A tryptophan, the only one at the site, sat on a strand of our target, a beta-hydroxyacyl-ACP dehydratase from Chromatiaceae. Around it lay a mixture of greasy and charged side chains, and facing them was a nanobody of 113 residues. Every structure and every change in binding you will hear about came from computation, and none was measured.

The target sequence was: MTQQASIKIPADHPAFTGHFPGRPILPGVVLLDEAARCIAGALSLGPEPLWEISRLKFLRPALPGDQLDLRWSTTAAGDIRFRIERAGEALAEGVLRDATP

The starting nanobody was: QVQLVESGGGLVQPGRSLRLSCAASGYKFSSSIMAWYRQAPGKQRELVASIFNESDPGYADSVKGRFTISRDNGKNTVYLQMNSLKPEDTAVYYCNVVLRYYWGQGTQVTVSS

In silico complex, binder last:
Amino acid sequence: MTQQASIKIPADHPAFTGHFPGRPILPGVVLLDEAARCIAGALSLGPEPLWEISRLKFLRPALPGDQLDLRWSTTAAGDIRFRIERAGEALAEGVLRDATP
Amino acid sequence: QVQLVESGGGLVQPGRSLRLSCAASGYKFSSSIMAWYRQAPGKQRELVASIFNESDPGYADSVKGRFTISRDNGKNTVYLQMNSLKPEDTAVYYCNVVLRYYWGQGTQVTVSS
């Protein structure tokens, strides 16, 4: 079963001032962090999961003001497959697992 | 328990090099994204470099071409090679497991005449 959430990238996101003055893009790892937080909340995981990553691709950068669509599904093995899109175009995709002991 | 221990910092003159190391334990290192952050006095902590696998490292614009992140999954260690150091690179450097729940204690880098 596929689940979905929205991610808003605020134009004043703290990640923009330190990395890309003038022409900001969101670092891919910050985008991943936003997505993982949404997934953890939706799945009622503990407050700080130790995420294992078995696959990850960053395809396009997120920009200030972006409204993104996050979709994920959990496999029978417990892997979480996710994809992040902006208006149907993929920005990132991967596979996570909560490995918190 | 997750543990991250940074080392390799010090006082160096501008134009010199340092290599930082971060030894990690207590988790599956090969399935993580590792990052280096830095925090100068009075400033917010900023991302410097990140790595999932050796073919796709990421860098802040201010360090591109001067810094290189790498990892050795056999030693559970991530490195930051810092070349052509500038006074602006002065900061405490922190190793981090991305998704940001586990930080090291930091290692001081000071670039000064």

Residues were numbered sequentially along each chain, without an antibody numbering scheme. At the outset, the binder's CDR1 and CDR2 lay along a target strand carrying Glu52, Ile53 and Leu56, while Leu99 of CDR3 nestled between the target's Trp51 and a helix. Each mutant was compared with the parent sequence, meaning the best design up to that point, and every substitution was in the binder.

In our computational screen, p.Ser50Thr in CDR2 was predicted to weaken binding. The serine had only grazed the target's Val29, and the mutant could not be placed reliably on the target. Threonine adds a methyl group close to the backbone, which this spot may have been too tight to accept.

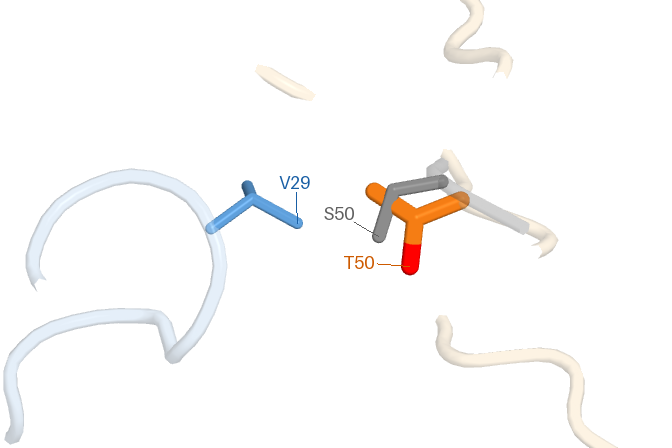
The p.Ser50Thr substitution beside target Val29, with the old side chain gray, the new one orange and the target's residues blue. Here and below, any dashes link polar atoms that lie close in one sampled model; the text goes by what most predictions agree on, which may be fewer bonds.

Next came p.Lys28Tyr in CDR1 with p.Tyr102Val in CDR3, and predicted binding deteriorated. The lysine had rested against the target's Glu52 and the tyrosine against its Leu50. The pair removed a positive charge near an acid and shrank an aromatic side chain, but with no dependable pose we could not apportion the loss.

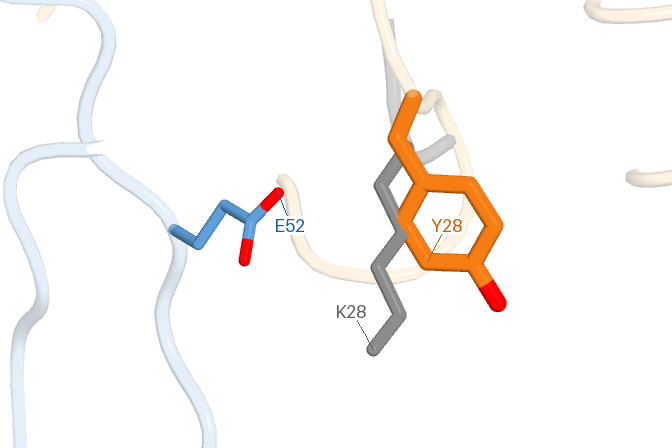
The p.Lys28Tyr substitution with target Glu52.

In the model, p.Lys28Asn left the binder about as sticky as the parent sequence. Asparagine kept the contact with the target's Glu52 and made a hydrogen bond to it. A neutral donor apparently served about as well as lysine here, and the parent sequence stayed.

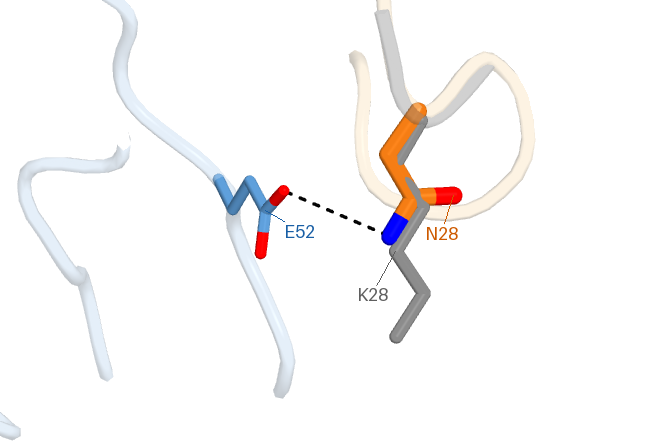
The p.Lys28Asn substitution with target Glu52.

Further along CDR1, p.Ser31Asn was predicted to weaken binding sharply. The serine had touched the target's Glu52 while its backbone hydrogen-bonded to the backbone of Ile53, as neighbouring strands do in a sheet. The mutant had no trustworthy pose. Perhaps an amide so near the main chain disturbed that pairing.

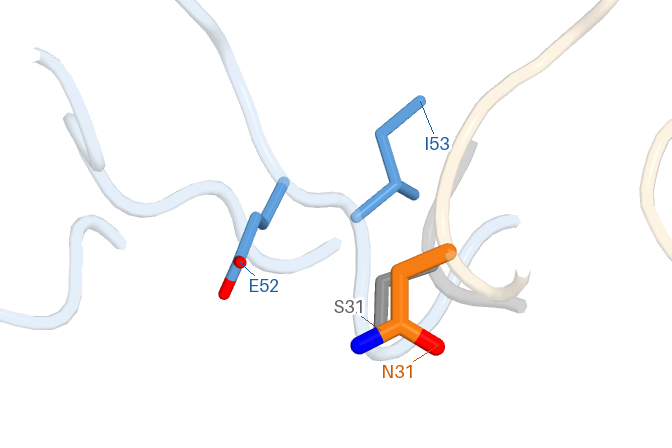
The p.Ser31Asn substitution with target Glu52 and Ile53.

With p.Tyr102His in CDR3, computed binding improved. The tyrosine had leaned on the target's Leu50, whereas the smaller, more polar histidine held no lasting contact, so the contacts did not explain the gain. This mutant became the parent sequence.

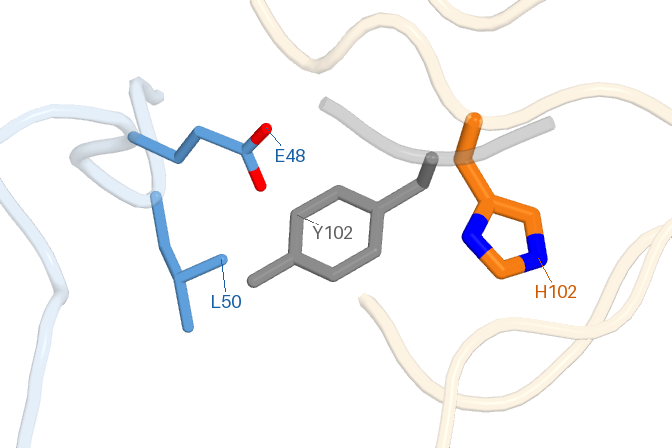
The p.Tyr102His substitution with target Glu48 and Leu50.

Together, p.Ser31Arg in CDR1 and p.Phe52Leu in CDR2 made the modelled binder far less sticky. Ser31 had paired with the target's strand, and the Phe52 ring had covered that strand from Ile53 to Leu56. No convincing arrangement of the complex emerged, and this mutant alone could not tell us which substitution was responsible.

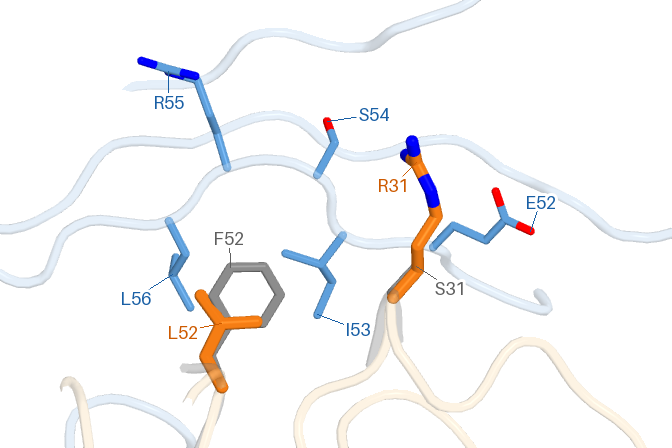
The p.Ser31Arg and p.Phe52Leu substitutions with target Glu52, Ile53, Ser54, Arg55 and Leu56.

Our screen predicted that p.Ser31Ile would weaken binding greatly. In place of serine's contacts with the target's Glu52 and Ile53, we got no reliable pose. Isoleucine is greasy and branches right beside the backbone, plausibly a poor match for an acidic neighbour and a close main-chain pairing.

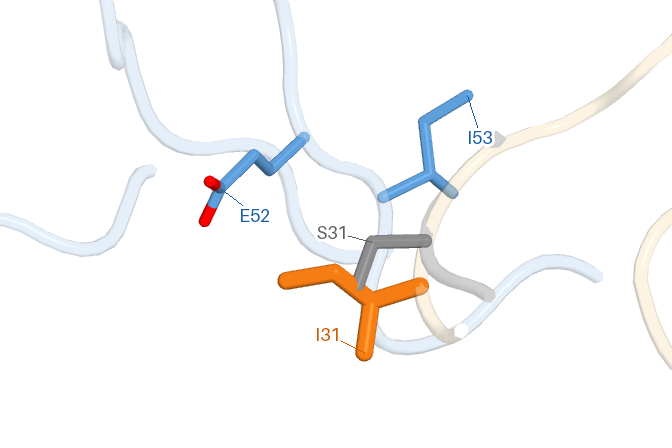
The p.Ser31Ile substitution with target Glu52 and Ile53.

For p.Ser31Arg on its own, predicted binding improved. Arginine preserved the backbone hydrogen bond to the target's Ile53 and added a salt bridge to Glu52, although the binder's Leu99 lost touch with Ile53. Slender near the backbone and charged at the tip, arginine seemed to reach the acid without upsetting the pairing. This mutant became the parent sequence, and it pointed to p.Phe52Leu as the likely liability in the earlier pair.

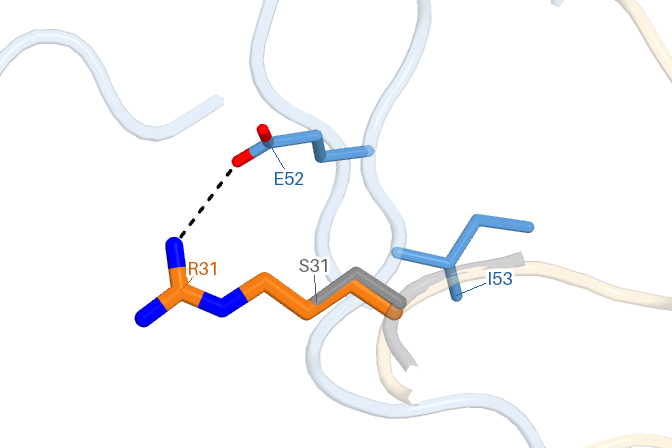
The p.Ser31Arg substitution with target Glu52 and Ile53.

In CDR2, p.Ser55Gly rendered the binder much less sticky in the model. The serine had made no persistent contact with the target, yet the mutant could not be positioned with any certainty. Contacts offered no explanation, though glycine's flexibility may have loosened the loop.

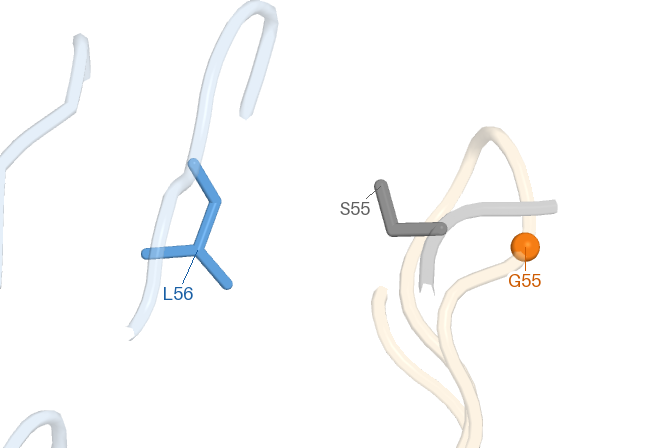
The p.Ser55Gly substitution, laid onto the earlier design's pose, with target Leu56.

The combination of p.Ser50Asn in CDR2 and p.Leu99Val in CDR3 was predicted to weaken binding severely. Asparagine pressed on the target's Val29, which serine had only brushed. Leucine had filled the space among the target's Leu32, Asp33, Ala36 and Trp51, but the shorter valine reached only Trp51. The binder shifted, bringing its Val2 and Tyr27 against the target's Leu50 and moving its Arg100 from Leu50 to Asp33. An underfilled pocket, crowding at position 50, or both could have been the cause.

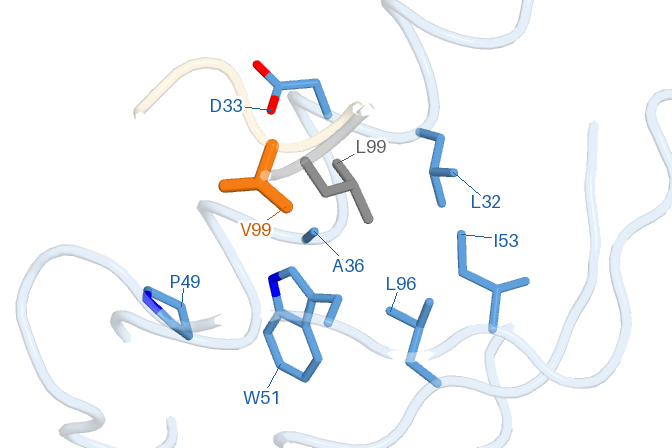
The p.Leu99Val substitution with target residues including Leu32, Asp33, Ala36 and Trp51.

With p.Tyr101Phe in CDR3, computed binding fell below that of the parent sequence. By then the tyrosine was lying against the target's helical Asp33 and Arg37 and hydrogen-bonding to both. Phenylalanine hardly reached them. Since the two differ only by a hydroxyl, that group probably anchored the ring to this charged patch.

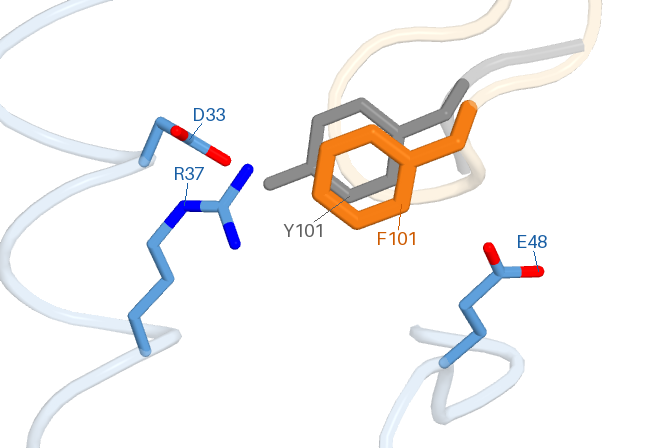
The p.Tyr101Phe substitution with target Asp33, Arg37 and Glu48.

Back in CDR1, p.Arg31Asn left the modelled binder far less sticky. Both the salt bridge to the target's Glu52 and the backbone bond to Ile53 disappeared, and asparagine merely skimmed Ile53. The binder's Leu99 regained its contact with Ile53, evidently too little to compensate.

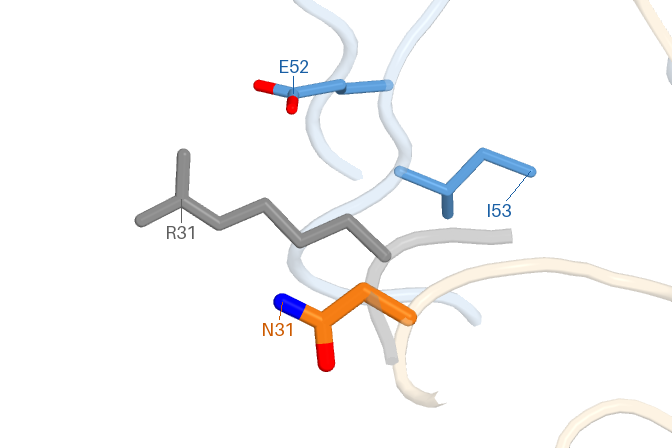
The p.Arg31Asn substitution with target Glu52 and Ile53.

In the screen, p.Phe52His in CDR2 with p.Tyr101Val in CDR3 was predicted to weaken binding markedly. Histidine kept the target's Ile53 and hydrogen-bonded to its backbone, but gave up Arg55 and Leu56. Valine abandoned Asp33 and Arg37 for contact and a backbone bond with Glu48. The binder's Glu54 also gained a bond to the backbone of target Arg55. These new bonds seemed a poor exchange for the lost aromatic contacts, though neither substitution was isolated.

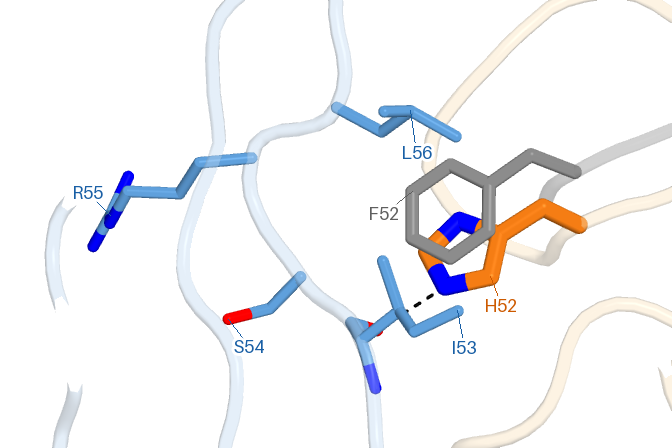
The p.Phe52His substitution with target Ile53, Ser54, Arg55 and Leu56.

For p.Ser50Leu in CDR2, predicted binding deteriorated steeply. Leucine made fuller contact with the target's Val29 than serine had, and the binder's Phe52 picked up target Ser54. The contacts alone did not account for the loss, but the threonine and asparagine mutants also fitted the idea that room here was scarce.

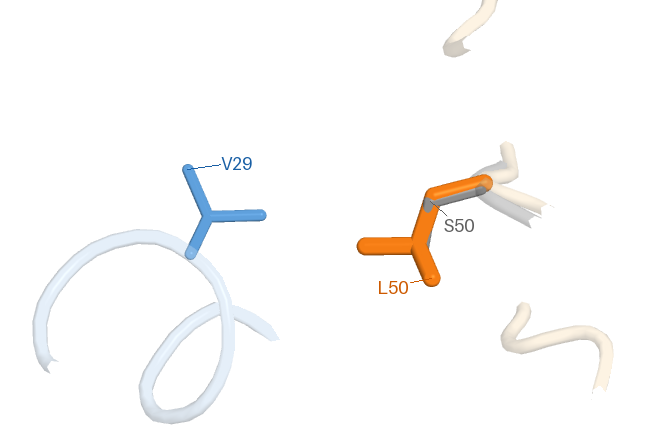
The p.Ser50Leu substitution with target Val29.

Together, p.Ser32Ile in CDR1 and p.Gly58Glu in CDR2 made the binder stickier in the model. Neither original residue had held a steady contact. Isoleucine now brushed the target's Trp51, and glutamate hydrogen-bonded to the backbone of Gly28 and Val29. Those residues begin a helix, where free backbone NH groups typically welcome a carboxylate. Elsewhere, the binder's Tyr27 met target Leu50, its Ser50 settled against Val29, and its Tyr101 made a backbone bond to Glu48. We could not divide the credit, and both substitutions entered the parent sequence.

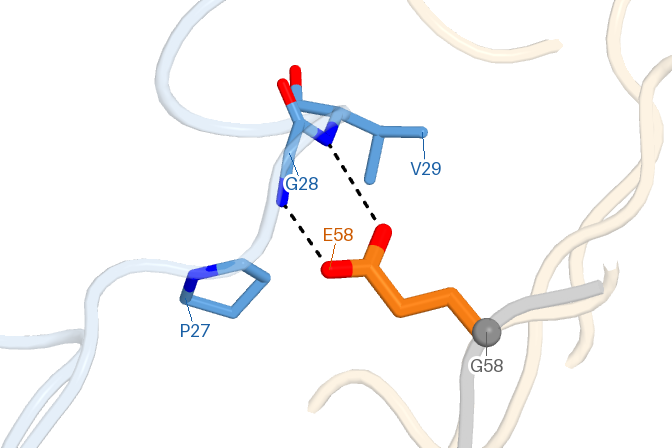
The p.Gly58Glu substitution with target Pro27, Gly28 and Val29.

On this new background, p.Ser50Leu was predicted to weaken binding greatly. Leucine touched the target's Val29, as serine now did, but the binder's Ile33 lost Val29 and Leu56, and its framework Leu47 lost Pro27. The larger side chain appeared to prop its neighbours away from the target.

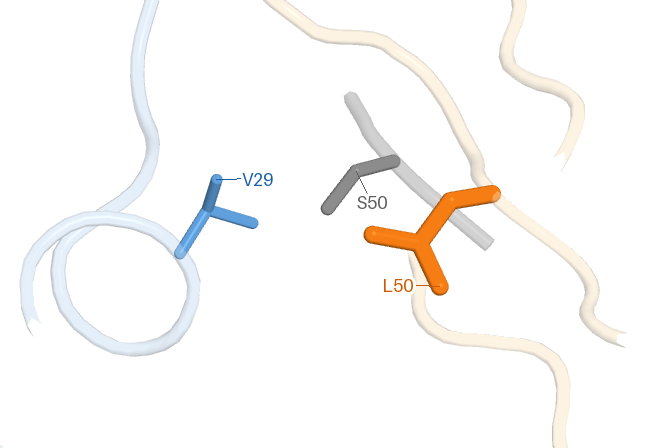
The p.Ser50Leu substitution with target Val29.

With p.Asp56Asn in CDR2, computed binding held about steady. Neither side chain engaged the target consistently, so the charge seemed to matter little. Contacts elsewhere were traded: the binder's Arg100 gained a bond to the backbone of target Trp51, for example, while its Ile33 lost Val29. The parent sequence was retained.

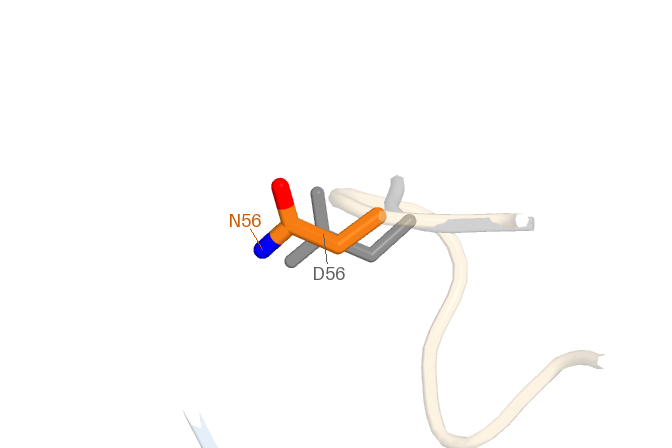
The p.Asp56Asn substitution, with no target residue close enough to be drawn.

Tried on this parent sequence, p.Arg31Asn rendered the modelled binder far less sticky. This time the backbone bond to the target's Ile53 survived, as did contact with Glu52, but the salt bridge and the packing against Ile53 and Ser54 were gone. The backbone bond alone was apparently not enough to make up for arginine's charge and reach.

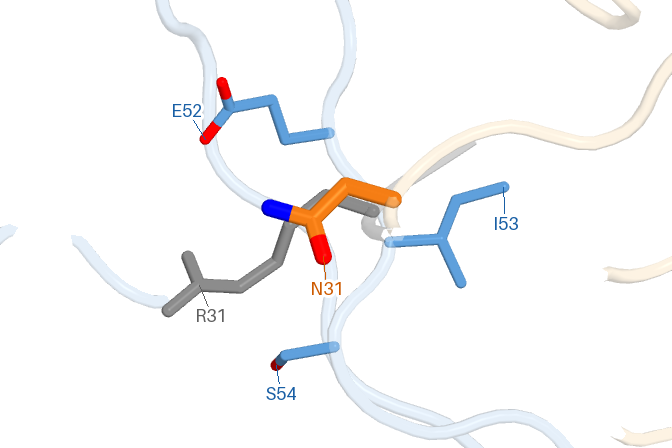
The p.Arg31Asn substitution with target Glu52, Ile53 and Ser54.

The best design overall therefore carried p.Ser31Arg, p.Ser32Ile, p.Gly58Glu and p.Tyr102His. It was predicted to bind far better than the starting nanobody, with a confidently modelled interface.

Its sequence was: QVQLVESGGGLVQPGRSLRLSCAASGYKFSRIIMAWYRQAPGKQRELVASIFNESDPEYADSVKGRFTISRDNGKNTVYLQMNSLKPEDTAVYYCNVVLRYHWGQGTQVTVSS

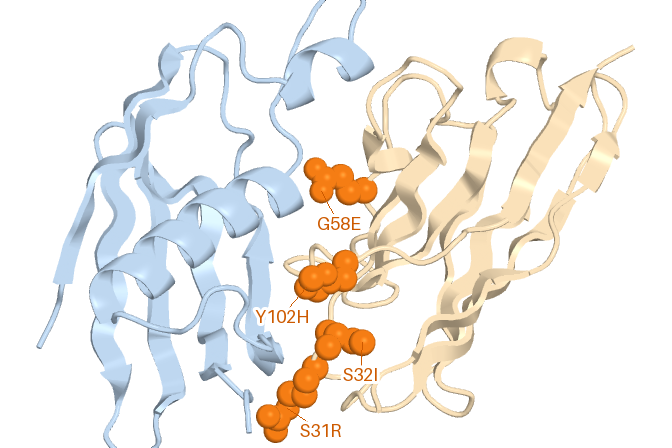
The whole final complex, with the target pale blue, the binder pale orange and the side chains that differ from the start as orange spheres.

So what did this target want from a binder? Along its strand, the predictions favored arginine at binder position 31, bridging to Glu52 while pairing backbones with Ile53, and phenylalanine at 52, covering Ile53 and Leu56. Around the target's Val29, they favored a small serine at 50 amid the hydrophobic Ile33, Leu47 and Val98. Glutamate at 58, bonded to the start of that helix, was favored in company with isoleucine at 32.

In CDR3, the predictions favored leucine at 99, filling the pocket beside the target's Trp51, and tyrosine at 101, offering its hydroxyl to the Asp33 and Arg37 patch. In the final model, the binder's Arg100 formed a salt bridge with the target's Glu48, and His102 hydrogen-bonded to the same acid. Positions 28 and 56 each tolerated asparagine.

The predictions argued against asparagine or isoleucine at 31, larger side chains at 50, glycine at 55 and loss of the hydroxyl at 101. They also discouraged replacing Phe52 or shortening Leu99, although those changes were only ever tried alongside another substitution.